Q: Which surface of the target does the binder cover? The target is a Crp/Fnr family transcriptional regulator from Chloroflexus, with this sequence: MNSDTLSHSRLLTGLASNDIAVIMRFAETIQVKRDTQLFADGDPATHLYLIVTGQIRLYKLTPTGRQSVFRIAEAHEVIGLSAIVSESRYTLYAQSISAGHMLAWPTLMFQSLMQQFPQLQRNAMQLLSEYREDLQDQLLEMATNDVEIRLAKALVRWMKRHCDMACPAPLTIPLLQRDLADLIGASPYTISRLLHQWQEEGLVQVQHGRLIVSDRQQLFAKAEVL

The starting design is a 79-residue minibinder: ERLRLRDEGSEQFYNVNSDLLKRYLEKYFPRDRDYDDREIREFVREYIEDLRRRGRDARPNEDFLREMVRRFLERRRRR

Co-folded model of the target and the binder:
């Protein structure tokens, strides 16, 4: 057993050594190989894990099957903590990046441990709240930043294909907002909001069935952000 | 340090196992609702102490819990 994991784990913070000893008796040691799935999004939440060695990727799948990674958990960190709140289901996929090992508690046993050790319960709730907030923040940031850049790049690509850069402004792009949304993989609402914002900035003029680019230099500047 | 951890917190260890037995009975055997906490604690203590006398370290896992429940229900039917 790696004593550094026990002493540095936020899950066990503030517990007496005797209490930690009892909690550890209910844990199983699990070895994982590289690229091993520990649990899937939507599965009944059966275990909570404390990482001793190795790294675990926590992600959701997009409709196209690509991974959207929300967290990479490392030694001393806890995964699957949402499993203990109310017989819930896992909300993310968990897959090992590297070989390693971890401590696992069945959900029922960990719930009993939390009842016996109120400090353990407090630690678990604090960690769960922090992880949830981090996921929410990451989701908002990814949705906002990626879509604007993708929209700008798509318009620049269209302009390069259909017009010499020496063409007079304004430039007309005959695309529906729904078509733009499908092209860059965003909601029609998000595209409409962004185009309205750009119109306020004098970048474009939104018309039925088409988009007029009023300021090519500003559009290029938005598209060069990577 | 391993030996020290194994022997510490015995009362808490019995309390957790007693709560686990109670939770399992309530979740999976709801028709057996006339037991009380003292009955559970006495059984758990005797069961675990018997395992220790036989030289077996009580290792709480799902098989251990299932066997503990089976023995508890068997003991009650004899009464």
């Amino acid at each position: 057993m790696n004593s550094d994991t026990l002493s540095h784990s936020r899950l066990l913070t503030g517990l007496a050594s005797n209490d930690i000893a009892v909690i550890m008796r209910f844990a199983e040691t699990i070895q994982v190989k590289r690229d091993t799935q520990l649990f899937a999004d939507g599965d009944p939440a059966t275990h909570l894990y404390l990482i001793v060695t190795g790294q675990i990727r926590l992600y959701k799948l997009t409709p196209t099957g690509r991974q959207s990674v929300f967290r990479i958990a490392e030694a001393h960190e806890v995964i699957g903590l949402s499993a203990i709140v109310s017989e819930s289901r896992y909300t993310l996929y968990a897959q090992s990046i590297s070989a390693g090992h971890m401590l696992a508690w069945p959900t029922l046993m960990f719930q009993s441990l939390m009842q016996q050790f109120p400090q353990l319960q407090r630690n678990a709730m604090q960690l769960l709240s922090e992880y949830r907030e981090d996921l929410q923040d990451q989701l908002l940031e990814m949705a906002t930043n990626d879509v604007e850049i993708r929209l700008a790049k798509a318009l620049v690509r269209w302009m390069k294909r259909h017009c010499d850069m020496a063409c007079p402004a304004p430039l007309t792009i005959p695309l529906l907002q729904r078509d733009l949304a499908d092209l860059i993989g965003a909601s029609p609402y998000t595209i409409s909001r962004l185009l309205h914002q750009w119109q306020e900035e004098g970048l474009v003029q939104v018309q039925h069935g088409r988009l007029i680019v009023s300021d090519r230099q500003q559009l290029f500047a938005k598209a060069e952000v990577l | 340090e391993r030996l020290r951890l194994r022997d510490e917190g015995s009362e808490q260890f019995y309390n957790v196992n007693s709560d686990l037995l109670k939770r399992y009975l309530e979740k999976y055997f709801p028709r057996d609702r006339d037991y009380d906490d003292r009955e559970i604690r006495e059984f758990v203590r005797e069961y675990i102490e018997d395992l220790r006398r036989r030289g077996r370290d009580a290792r709480p896992n799902e098989d251990f819990l299932r066997e503990m429940v089976r023995r508890f229900l068997e003991r009650r039917r004899r009464r």

A: It covers a mostly helical patch, where the target's hydrophobic F26, L108, M109 and L113 lie beside its polar R25, S112, Q115 and Q116. The binder's first helix makes most of the contact. All structures and outcomes here are computed predictions, and none is measured.

Q: What do L20H and A58S do as a first step?

A: L20, in the binder's first helix, rests against target F26, L108, M109 and S112, while A58, in a binder loop, has a backbone hydrogen bond with target R25. Predicted affinity is far lower with the pair, and no reliable pose emerges. A polar histidine may suit that greasy patch poorly, though the changes are not separated.

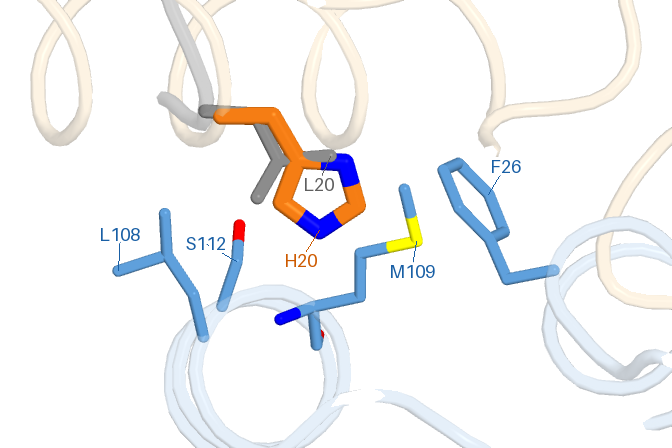
L20H overlaid on the earlier pose near target F26, L108, M109 and S112, with the old side chain gray, the new one orange and target residues blue. Here and below, any dashes link polar atoms that lie close in one sampled model; the text goes by what most predictions agree on, which may be fewer bonds.

Q: What about Q12L with N17E?

A: Both are in the first helix, Q12 touching target F117 and N17 touching target F26. This step is predicted to be harmful, so the starting design stays. The binder's placement becomes uncertain, perhaps partly because a charge is costly to bury against an aromatic ring.

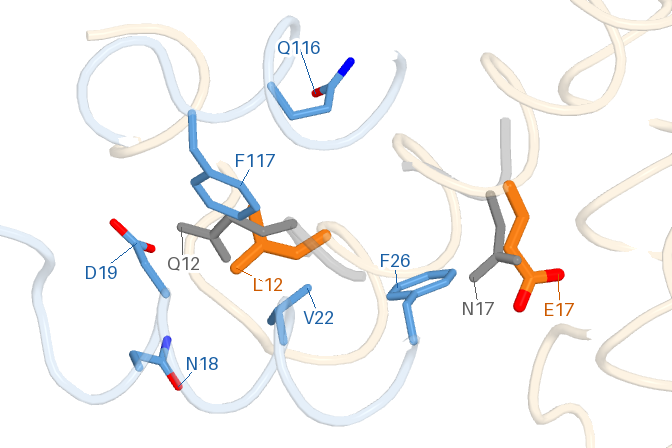
Q12L and N17E, with target residues including F26, Q116 and F117.

Q: And D19N?

A: The binder's D19, on the same helix, touches and hydrogen-bonds to target S112. Predicted affinity is higher, making this the current lead. N19 bonds to the backbone of target S112 and to target Q115, and binder F13 gains contact with target V22. The likely reason is that an amide can donate hydrogen bonds, which a carboxylate cannot.

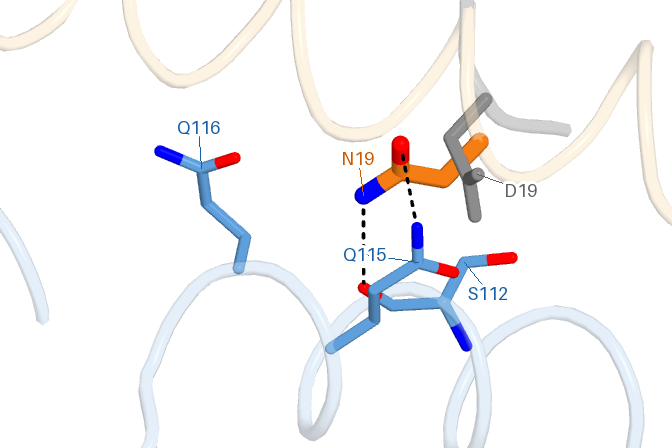
D19N beside target S112, Q115 and Q116.

Q: How do F13N, N15M, R23E and E62Q fare together?

A: In the first helix, F13 lies against target V22, R25 and F26, and N15 against target Q116. Binder R23 touches target Q111 and S112 and bonds to Q115, while E62, in the binder's third helix, grazes target P106 and M109. The set is predicted to be very harmful, leaving no dependable pose. Losing the aromatic ring or reversing the arginine's charge could each contribute.

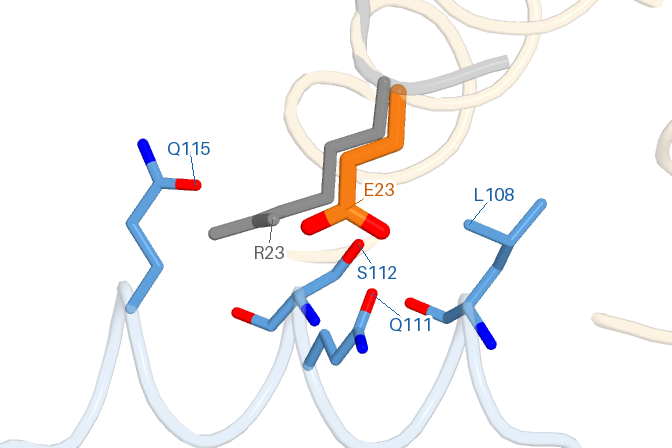
R23E overlaid on the earlier pose, near target L108, Q111, S112 and Q115.

Q: What does V69A do?

A: V69 sits in the binder's third helix and makes no lasting contact with the target. Predicted affinity is lower. Binder N19 loses its bond to target Q115, although binder V16 and L20 gain contacts with target S112. Any effect is presumably indirect, through the way the binder's helices fit together.

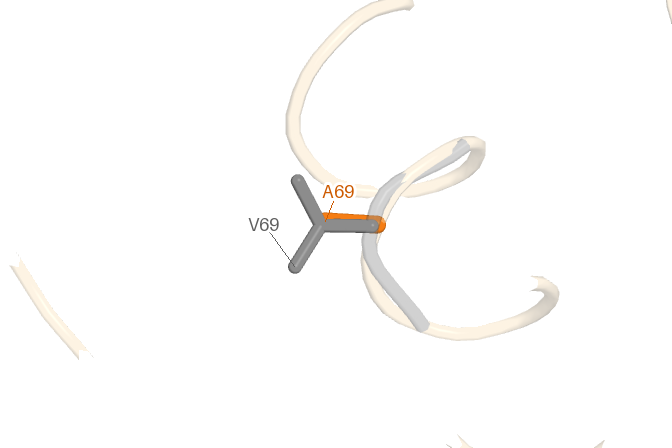
V69A, with no target residue close enough to be drawn.

Q: What happens with N15H, N19T, R23Q and E62Y?

A: Binder N15 touches target Q116, binder N19 and R23 both bond to target Q115, and binder E62 brushes target P106 and M109. Predicted affinity is much lower, and the complex cannot be modelled with confidence. Threonine and glutamine may fail to reach the old bonding partners, but no single change can be blamed.

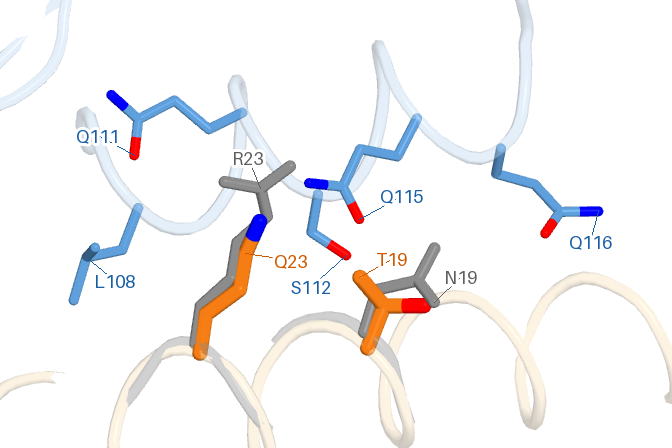
R23Q and N19T, with target Q111, S112, Q115 and Q116.

Q: And N17G, L20R, R23K and E62R?

A: Binder N17 meets target F26, and L20 now rests on target L108 and M109. Binder R23 bonds to target Q115, while E62 lies at the rim near target P106. Together the changes are predicted to be strongly harmful, and the binder finds no clear position. Glycine may loosen the helix, and arginine at 20 would bring a charge onto hydrophobic side chains.

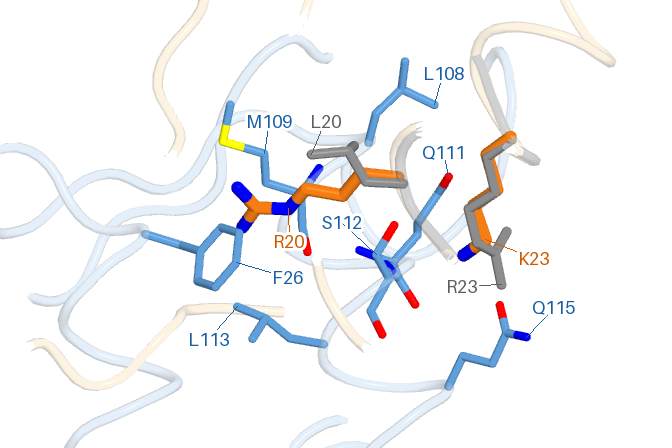
R23K and L20R overlaid on the earlier pose, near target L108, M109, S112 and Q115.

Q: What comes of R31E with D57E?

A: Both are binder loop residues, and neither holds a steady contact with the target in the current lead. The pair is predicted to be helpful, and both changes are carried forward. Neither glutamate settles against the target, though binder Y24 now touches target L108. The contacts do not clearly explain the gain.

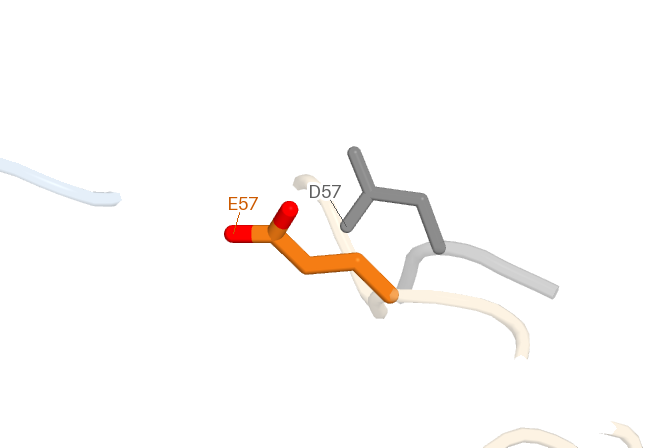
D57E, with no target residue near enough to appear.

Q: How about Q12N, N19S, L20E and Y24K?

A: All four lie in the first helix. Q12 bonds to target Q116 and N19 to target S112 and Q115, while L20 and Y24 both lean on target L108. This step gives far lower predicted affinity and no trustworthy pose. Two charges beside that leucine are a plausible cause, and the shorter polar side chains may also miss their partners.

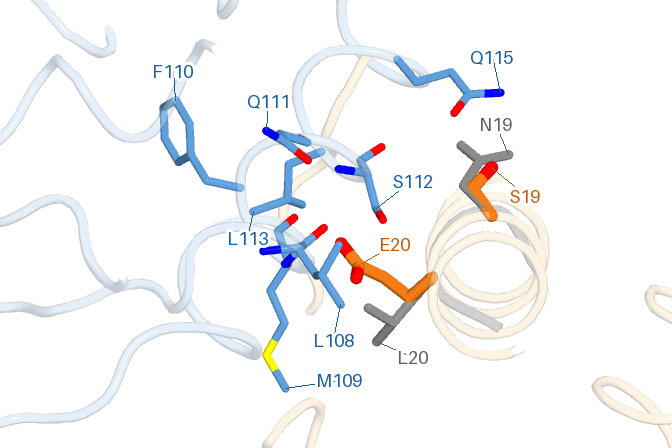
N19S and L20E overlaid on the earlier pose, near target L108, M109, S112 and Q115.

Q: What about D7P with L20T?

A: D7 is in a binder loop without a regular target partner. L20 covers target L108 and M109 and has a backbone hydrogen bond with S112. The combination is predicted to be very harmful, and the binding mode is left unresolved. Proline restricts the backbone and threonine offers less hydrophobic surface, so either could be responsible.

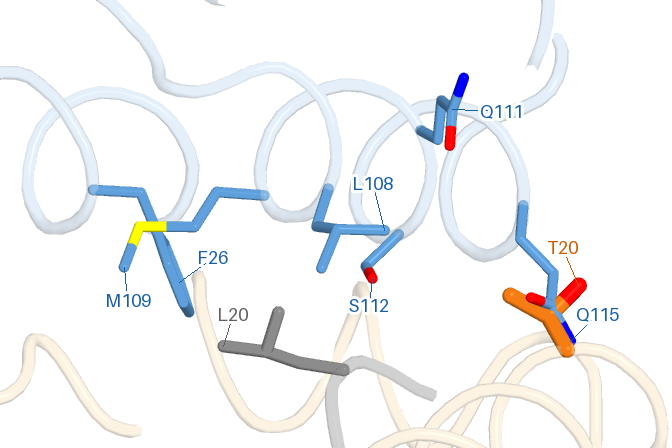
L20T overlaid on the earlier pose, with target F26, L108, M109, Q111, S112 and Q115.

Q: And L20T by itself?

A: It replaces the same leucine over target L108 and M109. Predicted affinity is again far lower, with no reliable placement. In this design, the smaller, more polar side chain seems unable to stand in for leucine.

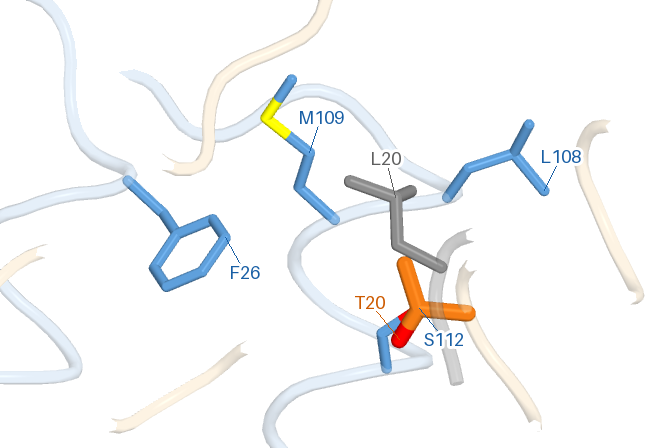
L20T alone, overlaid on the earlier pose near target F26, L108, M109 and S112.

Q: And D7P by itself?

A: The aspartate has no stable target contact to lose. The change is predicted to be very harmful. P7 lies against target A21, V22 and R25, and binder E8 gains a salt bridge with R25, but binder N19 loses its bonds to target S112 and Q115. The stiffer loop may gain its contacts at the expense of how the helix sits.

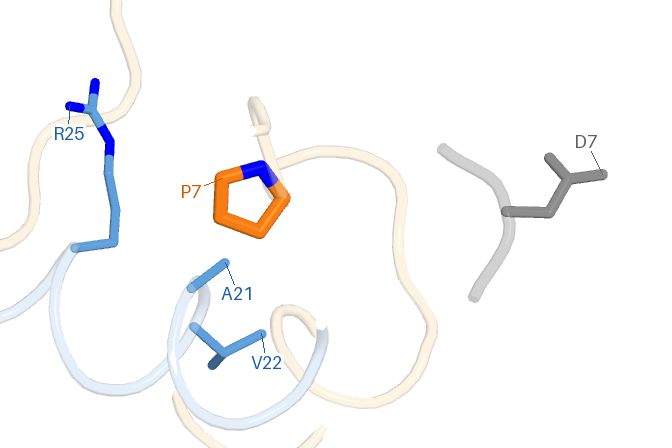
D7P near target A21, V22 and R25, with the old binder overlaid on the new pose.

Q: What do N17L, L20T, P60F and V69A do together?

A: Binder N17 touches target F26, L20 covers target L108 and M109, and loop residue P60 rests on target R25 and F26. V69 is off the interface. Predicted affinity is higher, and all four changes enter the current lead. L17 and F60 keep the same partners, while T20 keeps its own and adds a hydrogen bond to target S112, as does binder R23. Binder Q12 loses its bond to target Q116, N15 its contact there, and N19 its bond to the target S112 backbone.

L20T and V69A are each predicted to be harmful alone in earlier designs, so context matters. More hydrophobic surface around target F26 may anchor the binder enough for threonine to be useful, but no one change can take the credit.

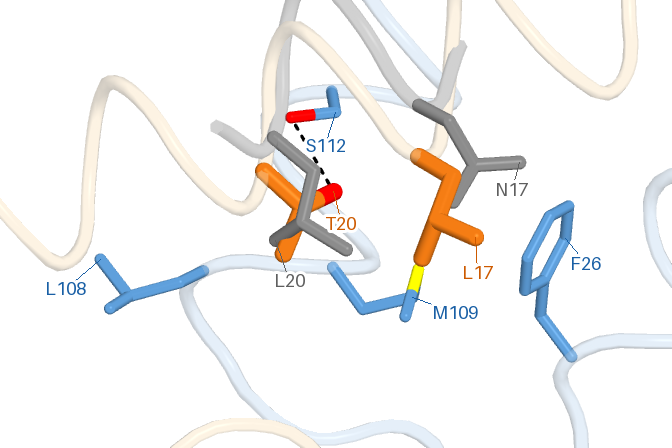
L20T and N17L beside target F26, L108, M109 and S112.

Q: What does D7M do?

A: Binder D7 still has no consistent partner on the target. The change is predicted to be harmless but no help, and the current lead stays. M7 reaches target A21, a contact probably too peripheral to matter. That methionine is tolerated suggests proline's trouble here lies in its backbone constraint, more than in the lost charge.

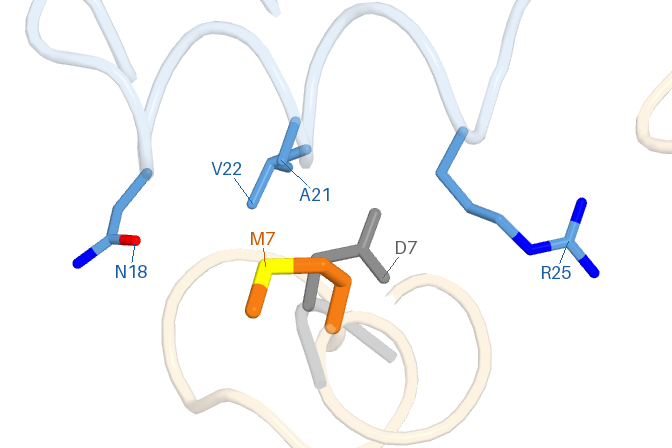
D7M near target N18, A21, V22 and R25.

Q: How does E62T fare?

A: Binder E62 only skims target T46, H47 and P106. Predicted affinity is far lower, and no convincing pose remains. Such light contacts do not explain so large a drop. The charge may matter, or a beta-branched threonine may unsettle the third helix. Earlier steps that change E62 could share this problem.

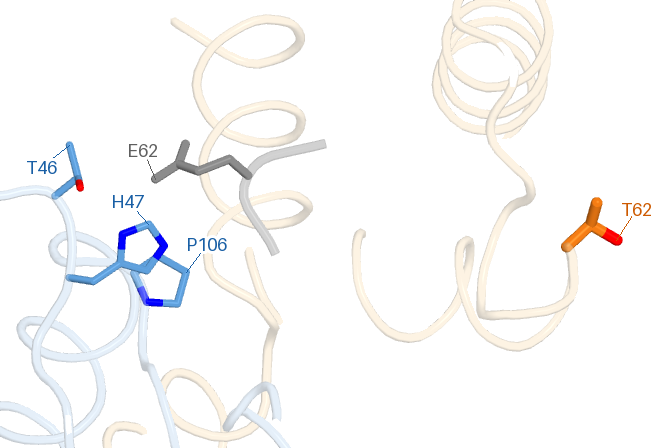
E62T overlaid on the earlier pose, near target T46, H47 and P106.

Q: What about T20V?

A: Binder T20 sits against target L108 and M109 and hydrogen-bonds to S112. Valine is predicted to be harmful. It keeps the hydrophobic contacts, but the bonds to target S112 from positions 20 and 23 vanish, while binder V16 gains a backbone bond there. Since valine and threonine are nearly the same shape, the hydroxyl probably matters in this design.

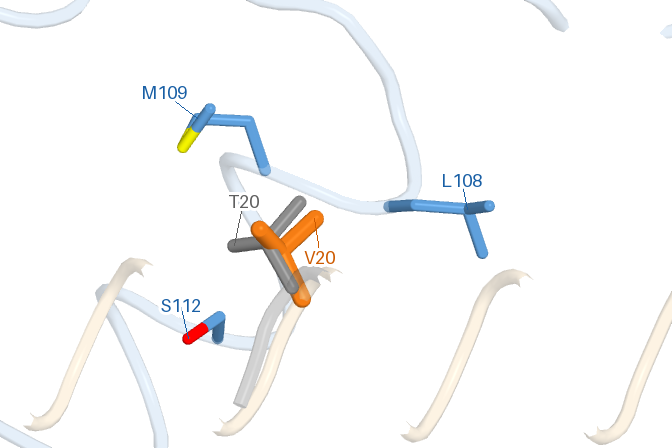
T20V beside target L108, M109 and S112.

Q: And V16S with L17R?

A: Binder V16 nestles among target F26, L113 and Q116, and L17 also meets F26. With this pair, predicted affinity is much lower and the pose is uncertain. A hydroxyl and a charge likely spoil the hydrophobic cover over that ring, though their effects are not separated.

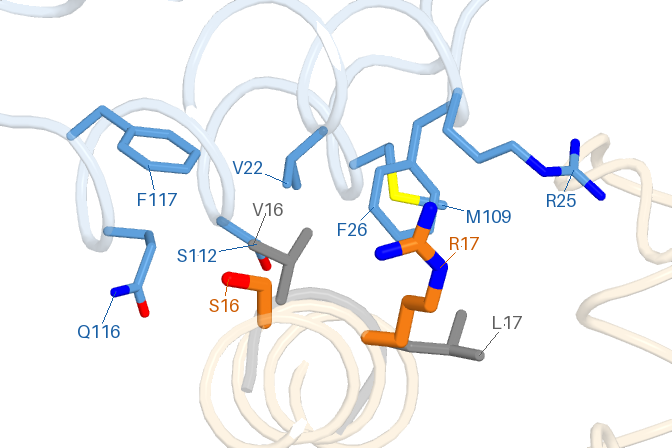
V16S and L17R overlaid on the earlier pose, near target R25, F26, M109 and Q116.

Q: Which design comes out best overall?

A: It is the current lead, carrying N17L, D19N, L20T, R31E, D57E, P60F and V69A. Its predicted affinity is far higher than the starting design's, and its interface is modelled with confidence. Its sequence is: ERLRLRDEGSEQFYNVLSNTLKRYLEKYFPEDRDYDDREIREFVREYIEDLRRRGREARFNEDFLREMARRFLERRRRR

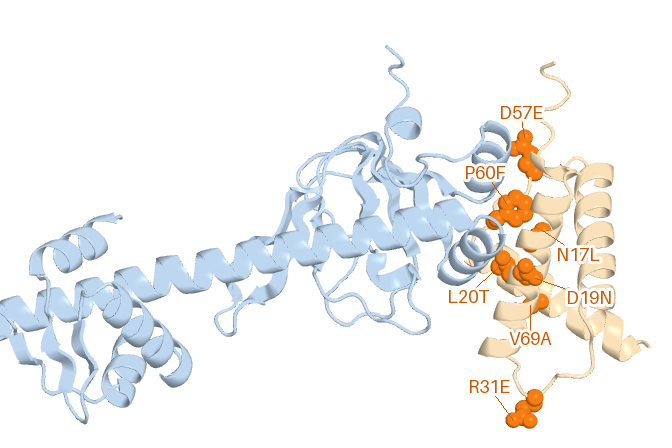
The whole final complex, with the target pale blue, the binder pale orange and side chains that differ from the start as orange spheres.

Q: What does this target want from a binder?

A: The predictions favor hydrophobic side chains around target F26, supplied by binder F13, V16, L17 and F60. Position 20 needs to cover target L108 and M109, with binder Y24 and K27 also lying against L108. Leucine is preferred to threonine at 20 in the earlier design, whereas alongside L17, F60 and A69, threonine bonds to target S112 and beats valine.

Around that core, the predictions favor polar partners: binder R23 for target S112 and Q115, and binder Q12 for target D19. Salt bridges join binder E8 to target R25 and binder R59 to target E28. Asparagine is preferred to aspartate at binder position 19, although its bonds do not persist in the final model. The predictions argue against proline at 7 and threonine in place of E62. They also disfavor charges at 17 and 20, though that evidence comes only from combined changes.